# Editing a minibinder against a Clostridiaceae calcium-binding protein

Target, a calcium-binding protein from Clostridiaceae (possibly one domain of it): MQWDIECKQDERIYNVIKDVEDSDYMGVMNEWGAYLNKNMKFPFEAIVAENEVYYPIEYGDILKVIRISMIDDLHGVIVDVQKGKHNCTIELCQLETNGENKQLLDDYNMWFSNM

Starting binder: MRKKTAEERQIFHELRKELRALEYGLWMVKESGSRSASAQELVASNNRQIPIVQAQIYAVAAL

Structure prediction before any mutation:
């Protein structure tokens, strides 16, 4: 799969997706799921950065991201999260983090916003 | 795959928001257990709209 390379972030993104056939969106999502599962450190803290979220999650919440739950070509990477005693799921694309996983999450979110 | 314009990314974002809202509507009816005429109409309408919105998402992805 092609990706225009203008910066180091683009190089990292291209290395994830390069071997997947064009228009194989589920295949690209599987590559992202495998790559993030291998390289992300779980659990980690993330912030809900998108307004369109549902109970018990609210915009601006700080969540504990536990693991990758499932992969879907329309929703992307879906994660299991904890908000206090609540266990729920959210799309990874709705989250930002400032910790160890920042670059990985930023790279995924850059690609997914352009899918 | 080319990078999308800001306008195309916004359209893609709005379509995914619409899909989430439709899915949440179905989940709410399921959790409530309501079998009212209005609940049945919501389920039928959302079930018709979901594949339409999904197709629109794939069309934007293919740009």
């Amino acid at each position: 799969m092609q990706w225009d390379i203008e910066c180091k972030q683009d190089e990292r993104i291209y290395n994830v997706i390069k071997d997947v056939e064009d228009s194989d969106y589920m295949g690209v999502m599987n590559e992202w799921g495998a790559y993030l599962n291998k390289n992300m450190k779980f659990p980690f803290e993330a912030i809900v950065a998108e307004n369109e979220v549902y109970y018990p999650i609210e915009y601006g919440d700080i969540l504990k991201v536990i693991r990758i739950s499932m992969i879907d070509d329309l929703h992307g990477v879906i994660v299991d999260v904890q908000k206090g005693k609540h266990n729920c799921t959210i799309e990874l694309c709705q989250l930002e983090t400032n910790g160890e996983n920042k670059q990985l999450l930023d790279d995924y979110n850059m690609w997914f916003s352009n899918m | 795959m080319r990078k999308k314009t800001a306008e195309e990314r916004q359209i893609f974002h709005e379509l995914r928001k619409e899909l989430r809202a439709l899915e949440y509507g179905l989940w709410m009816v399921k959790e409530s257990g309501s079998r009212s005429a209005s609940a049945q109409e919501l389920v039928a309408s959302n079930n018709r709209q979901i594949p339409i919105v999904q197709a629109q998402i794939y069309a934007v992805a293919a740009l």

Every structure and outcome here is a computed prediction, not a laboratory measurement.

## K17A

Problem. Binder Lys17, in helix 1, lies against target Glu52. How does alanine compare with the starting design, the first reference?

Solution. The variant ranks better and becomes the reference. Ala17 still touches Glu52, and binder Ala61 loses a backbone hydrogen bond to target Tyr25. These contacts do not explain the gain.

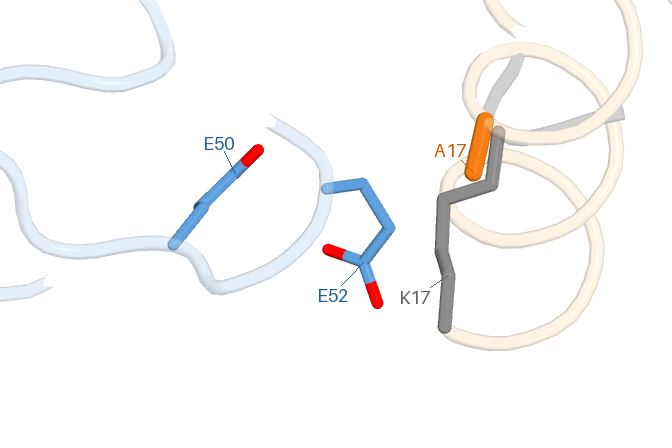
K17A beside target Glu50 and Glu52, with the old side chain gray, the new one orange and target residues blue. Throughout, dashed lines are the polar contacts of just the one model drawn; some don't hold up in repeat predictions, and the text doesn't count them.

## A61R

Problem. Binder Ala61, in helix 2, touches target Tyr25. What does arginine do here?

Solution. It is predicted to boost binding and is carried forward. Arg61 keeps Tyr25, reaches target Met115, and forms a salt bridge with target Asp73 and a hydrogen bond to its backbone. A long, positive side chain plausibly suits this acidic spot.

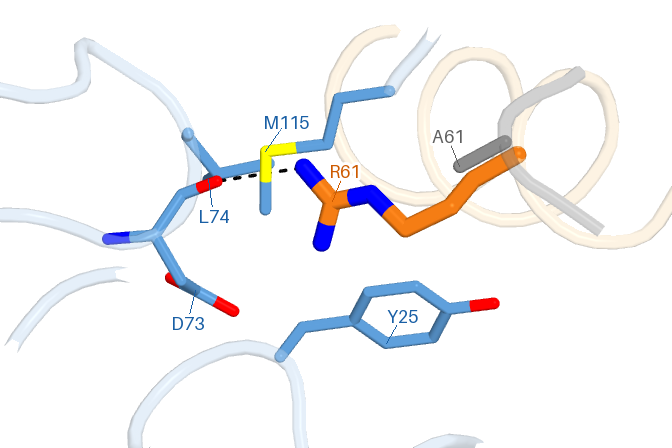
A61R with target Tyr25, Asp73, Leu74 and Met115.

## F12L/R16K/A44V

Problem. In binder helix 1, Phe12 touches target Phe112, Ser113 and Met115, and Arg16 touches Phe112. Ala44, in helix 2, has no steady target contact. How do these edits fare together?

Solution. They rank better, giving a new reference. Leu12 rests against target Asn114 and Met115, Lys16 adds a hydrogen bond to the Phe112 backbone, and Val44 stays off the interface. The fit against the target's C-terminus may improve, but no single edit can be credited.

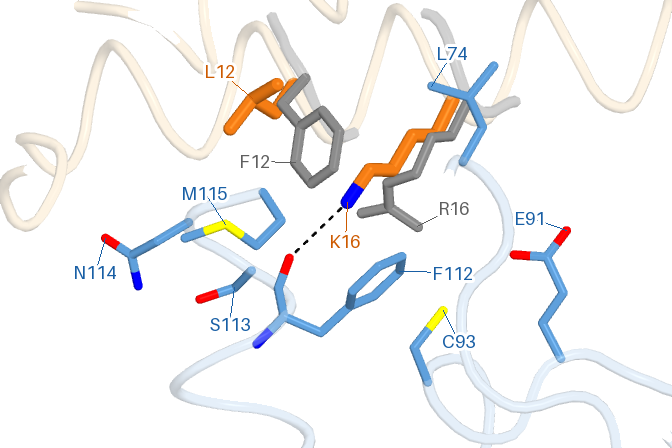
F12L and R16K near target Phe112, Ser113, Asn114 and Met115.

## K16Y/A17R/E23K

Problem. Along binder helix 1, Lys16 hydrogen-bonds to the backbone of target Phe112, Ala17 touches target Glu52, and Glu23 hydrogen-bonds to target His75. What follows from replacing them?

Solution. The variant ranks far worse and is discarded. Tyr16 bonds to the backbone of target Leu74 instead, Arg17 forms a salt bridge with Glu52, and Lys23 still bonds to His75. Binder Leu12 loses target Asn114 and Met115, which may outweigh the new bridge, though the edits cannot be separated.

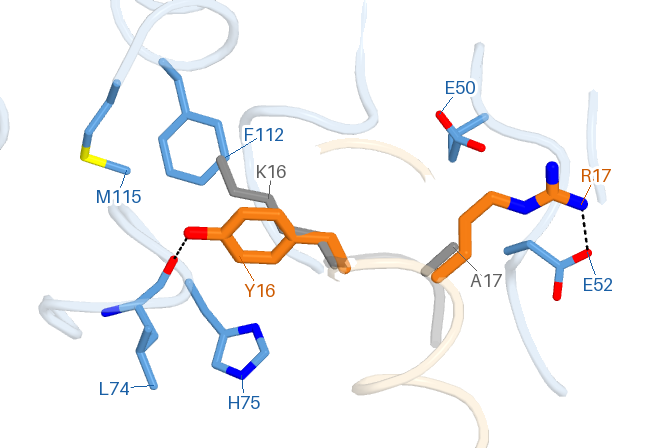
K16Y and A17R near target Glu52, Leu74 and Phe112.

## H13R

Problem. Binder His13, in helix 1, hydrogen-bonds to target Glu50. Does arginine change the ranking?

Solution. It ranks about the same, so His13 stays. Arg13 makes a salt bridge with Glu50, apparently an even trade for the hydrogen bond.

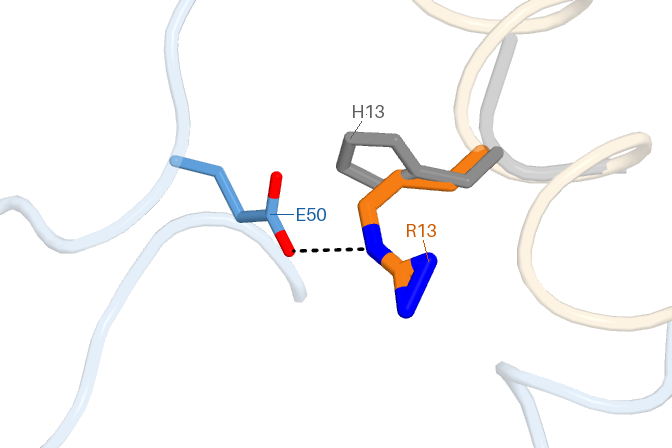
H13R beside target Glu50.

## K16Q/Y24L/R61L

Problem. Binder Lys16 contacts target Phe112, binder Tyr24 in helix 1 leans on target Tyr54, and binder Arg61 pairs with target Asp73. What is the combined effect of these edits?

Solution. They are predicted to diminish binding sharply and are dropped. Gln16 only grazes target Leu74 and Phe112, Leu24 keeps Tyr54, and Leu61 loses Asp73. Binder Leu12 also loses its contacts. Removing positive charges facing an acidic target may contribute, but no edit is isolated.

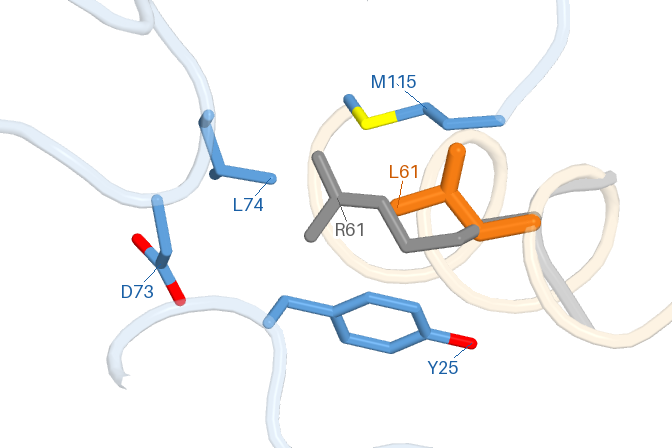
R61L with target Tyr25, Asp73 and Met115.

## Y24G

Problem. Binder Tyr24 sits against target Tyr54. What happens without its side chain?

Solution. Predicted binding is essentially unchanged, and the reference stands. Gly24 hardly reaches Tyr54, while the backbone of binder Arg20 gains a hydrogen bond to that residue. The binder's ring seems dispensable.

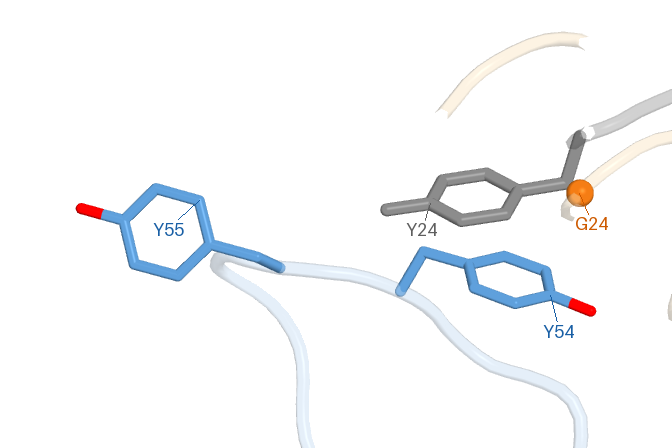
Y24G near target Tyr54 and Tyr55.

## K3N/R9Q/R61T

Problem. Lys3, in the binder's N-terminal loop, forms salt bridges with target Glu6 and Asp10. Binder Arg9, in helix 1, touches target Ser113 and Asn114, and binder Arg61 pairs with target Asp73. How do neutral polar residues compare?

Solution. They rank far worse and are not kept. The binder cannot be placed reliably, so its new contacts are unknown. Lost charge attraction is a plausible cause, with each edit's share unresolved.

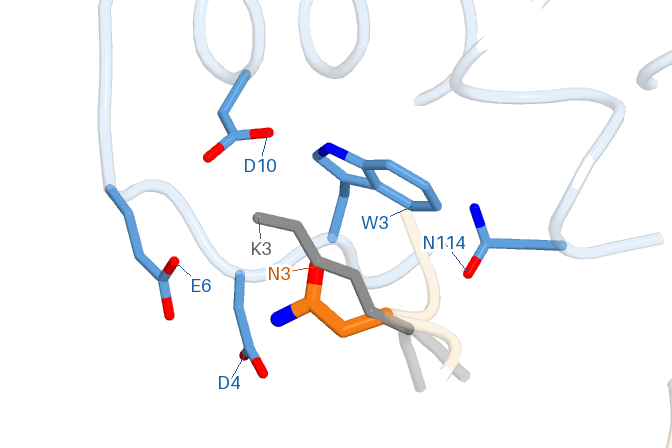
K3N, with the variant overlaid on the reference pose, near target Trp3, Asp4, Glu6 and Asp10.

## Y58L

Problem. Binder Tyr58, in helix 2, hydrogen-bonds to target Asp73 and touches target Leu74. How does leucine fare?

Solution. The ranking holds level, and Tyr58 remains. Leu58 keeps only Leu74, suggesting that the hydroxyl's bond adds little.

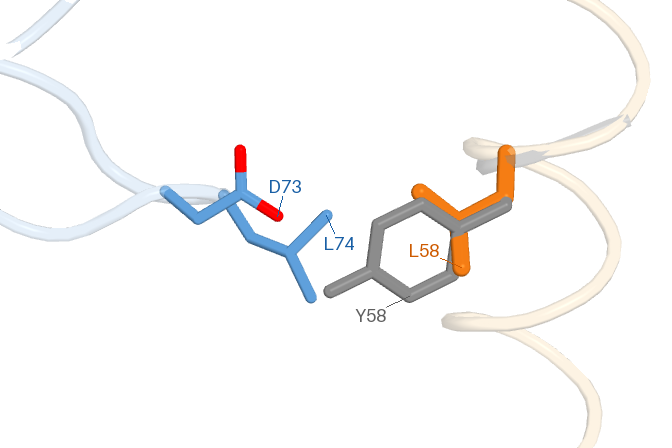
Y58L beside target Asp73 and Leu74.

## L19N

Problem. Binder Leu19, in helix 1, rests on target Leu74 and His75. What does a polar residue of similar size do?

Solution. This variant ranks about even with the reference, which stays. Asn19 merely brushes His75, so the leucine's packing appears to matter little.

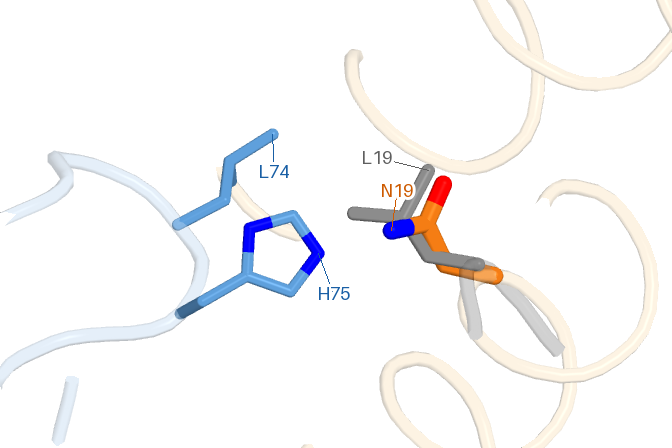
L19N beside target Leu74 and His75.

## R61A

Problem. Binder Arg61 engages target Tyr25, Asp73 and Met115. What does a return to alanine bring?

Solution. It ranks about the same, and Arg61 is retained. Ala61 touches Tyr25 and Met115 without the salt bridge. Arginine's earlier advantage may depend on the surrounding sequence, which now includes F12L/R16K/A44V; the contacts do not settle this.

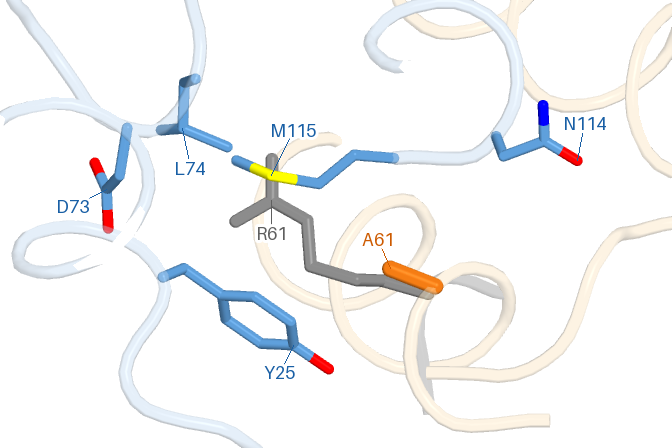
R61A with target Tyr25, Asp73 and Met115.

## K3I

Problem. Binder Lys3 lies along target Trp3 and Asp4, bonds to the Asp4 backbone and pairs with target Glu6 and Asp10. How does isoleucine compare?

Solution. The edit is predicted to diminish binding and is left out. Ile3 keeps the packing but loses the hydrogen bond and salt bridges, so those polar contacts probably give lysine its value.

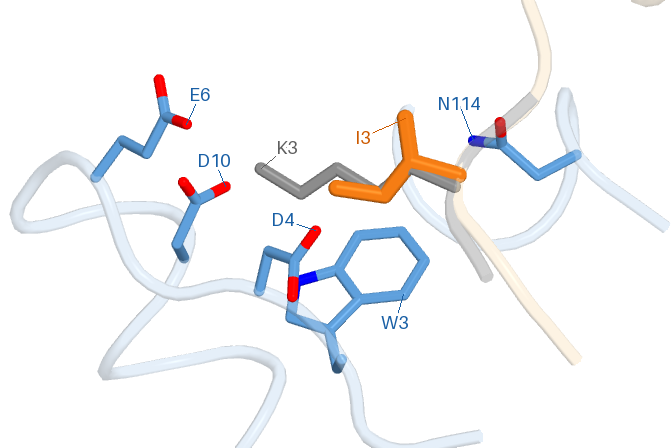
K3I near target Trp3, Asp4, Glu6 and Asp10.

## E8Q/Y24S/A55G

Problem. Binder Glu8 (helix 1) and Ala55 (helix 2) have no steady target contact, while binder Tyr24 touches target Tyr54. Where does this variant rank?

Solution. It roughly ties, leaving the reference in place. Ser24 still meets Tyr54, Gln8 and Gly55 remain off the interface, and binder Arg2 gains a hydrogen bond to target Gln2. Position 24 again looks tolerant.

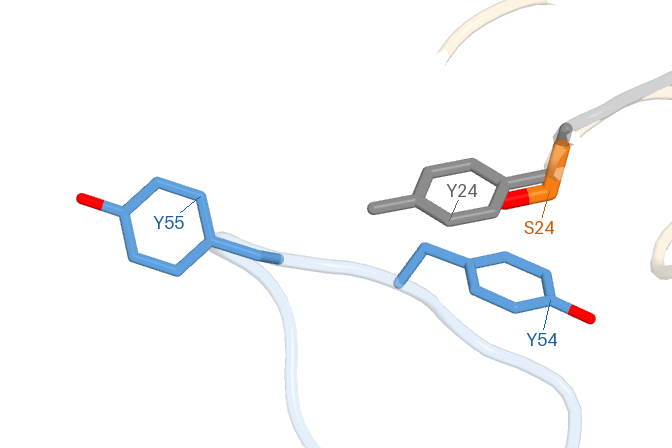
Y24S near target Tyr54 and Tyr55.

## I57K

Problem. Binder Ile57, in helix 2, sits against target Leu74. What does lysine do there?

Solution. It ranks far worse, so Ile57 stays. The pose shifts, and Lys57 finds no steady partner. Binder Gln54 loses Leu74, binder Tyr58 its bond to target Asp73, and binder Lys16 its packing against target Phe112. A charge probably fits poorly at this hydrophobic contact.

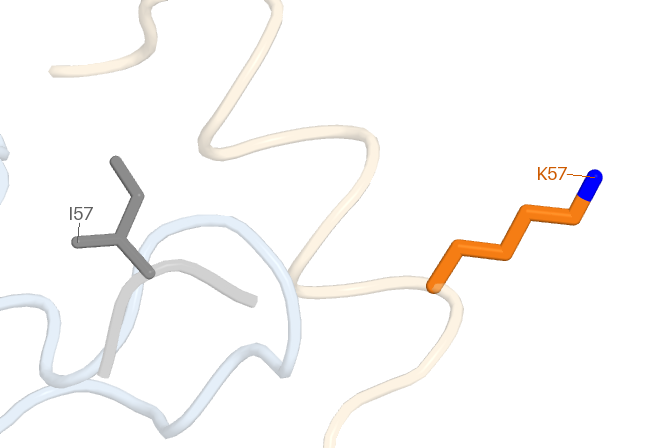
I57K, with the old binder overlaid on the new pose and no target residue near enough to draw.

## Y58H

Problem. Binder Tyr58 contacts target Asp73 and Leu74. Does a smaller ring matter?

Solution. Predicted binding hardly moves, and the reference is unchanged. His58 only skims both residues, while binder Arg61 gains packing against Asp73. As with leucine, tyrosine appears replaceable.

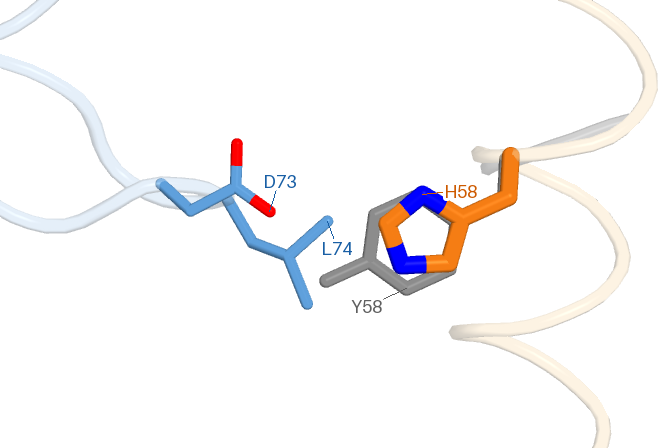
Y58H beside target Asp73 and Leu74.

## A17Y

Problem. Binder Ala17 touches target Glu52. What comes of adding a bulky ring?

Solution. The variant ranks about the same and is not adopted. Tyr17 also touches Glu52, so smallness alone is unlikely to explain alanine's earlier gain.

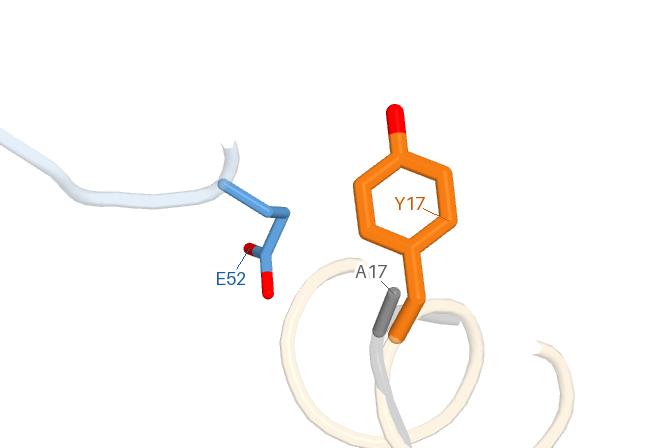
A17Y beside target Glu52.

## K16A

Problem. Binder Lys16 lies against target Phe112 and bonds to its backbone. What if it is trimmed to alanine?

Solution. There is no clear change in rank, and Lys16 stays. Ala16 has no steady target contact, suggesting that losing lysine does not by itself explain the declines of the variants containing K16Y or K16Q.

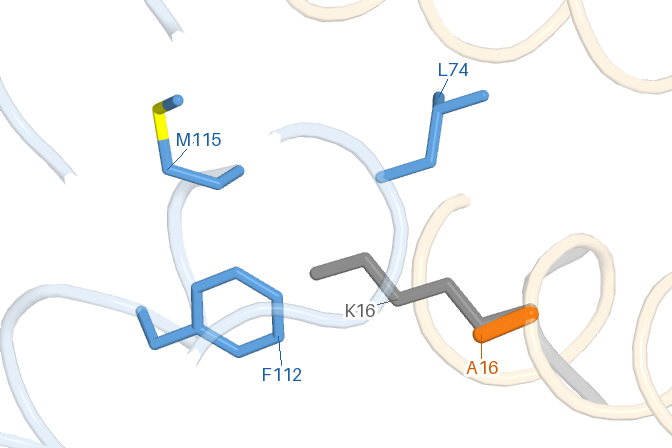
K16A near target Leu74, Phe112 and Met115.

## R61E

Problem. Binder Arg61 pairs with target Asp73 and touches target Tyr25 and Met115. What does reversing its charge do?

Solution. This is predicted to diminish binding greatly, and the reference stands. Glu61 touches Met115 and bonds to Tyr25 through its own backbone, but loses Asp73. Since alanine is tolerated, repulsion from Asp73 is a likelier cause than the missing salt bridge.

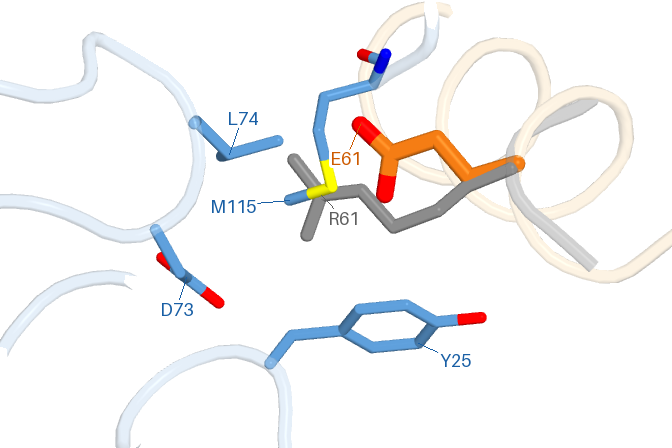
R61E with target Tyr25, Asp73 and Met115.

## The design with F12L/R16K/K17A/A44V/A61R

The best design ranks far better than the start and has a confidently predicted interface: MRKKTAEERQILHELKAELRALEYGLWMVKESGSRSASAQELVVSNNRQIPIVQAQIYAVRAL

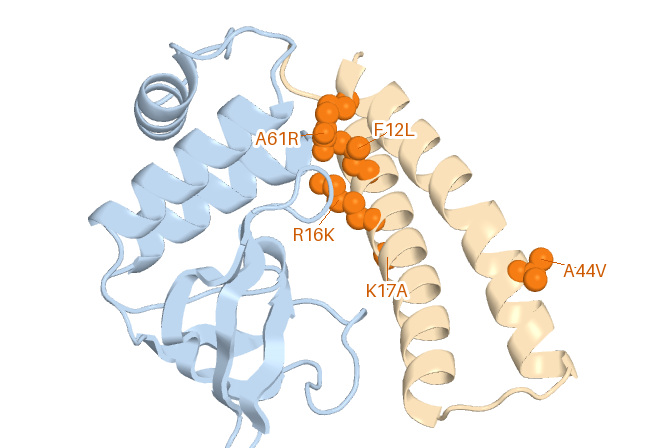
The final complex, with the target pale blue, the binder pale orange and side chains that differ from the start as orange spheres.

The predictions favor a binder that complements the target's acidic patches and covers target Leu74 with a hydrophobic side chain. Single edits point most clearly to binder Lys3, facing target Glu6 and Asp10, and binder Ile57, against Leu74. At binder position 61, beside target Asp73, they favor arginine, although alanine does about as well in the final sequence.

Binder Leu12, against the target's C-terminus, is supported only as part of a group of edits. Binder Arg20 forms salt bridges with target Glu50 and Glu91 in both the starting and final designs, but its importance is untested. Binder positions 13, 16, 19, 24 and 58 tolerate the single edits tried, and position 17 accepts alanine or tyrosine.

The predictions argue against a positive charge at binder position 57, a negative charge at 61, a hydrophobic replacement for Lys3, and removing several positive interface residues at once.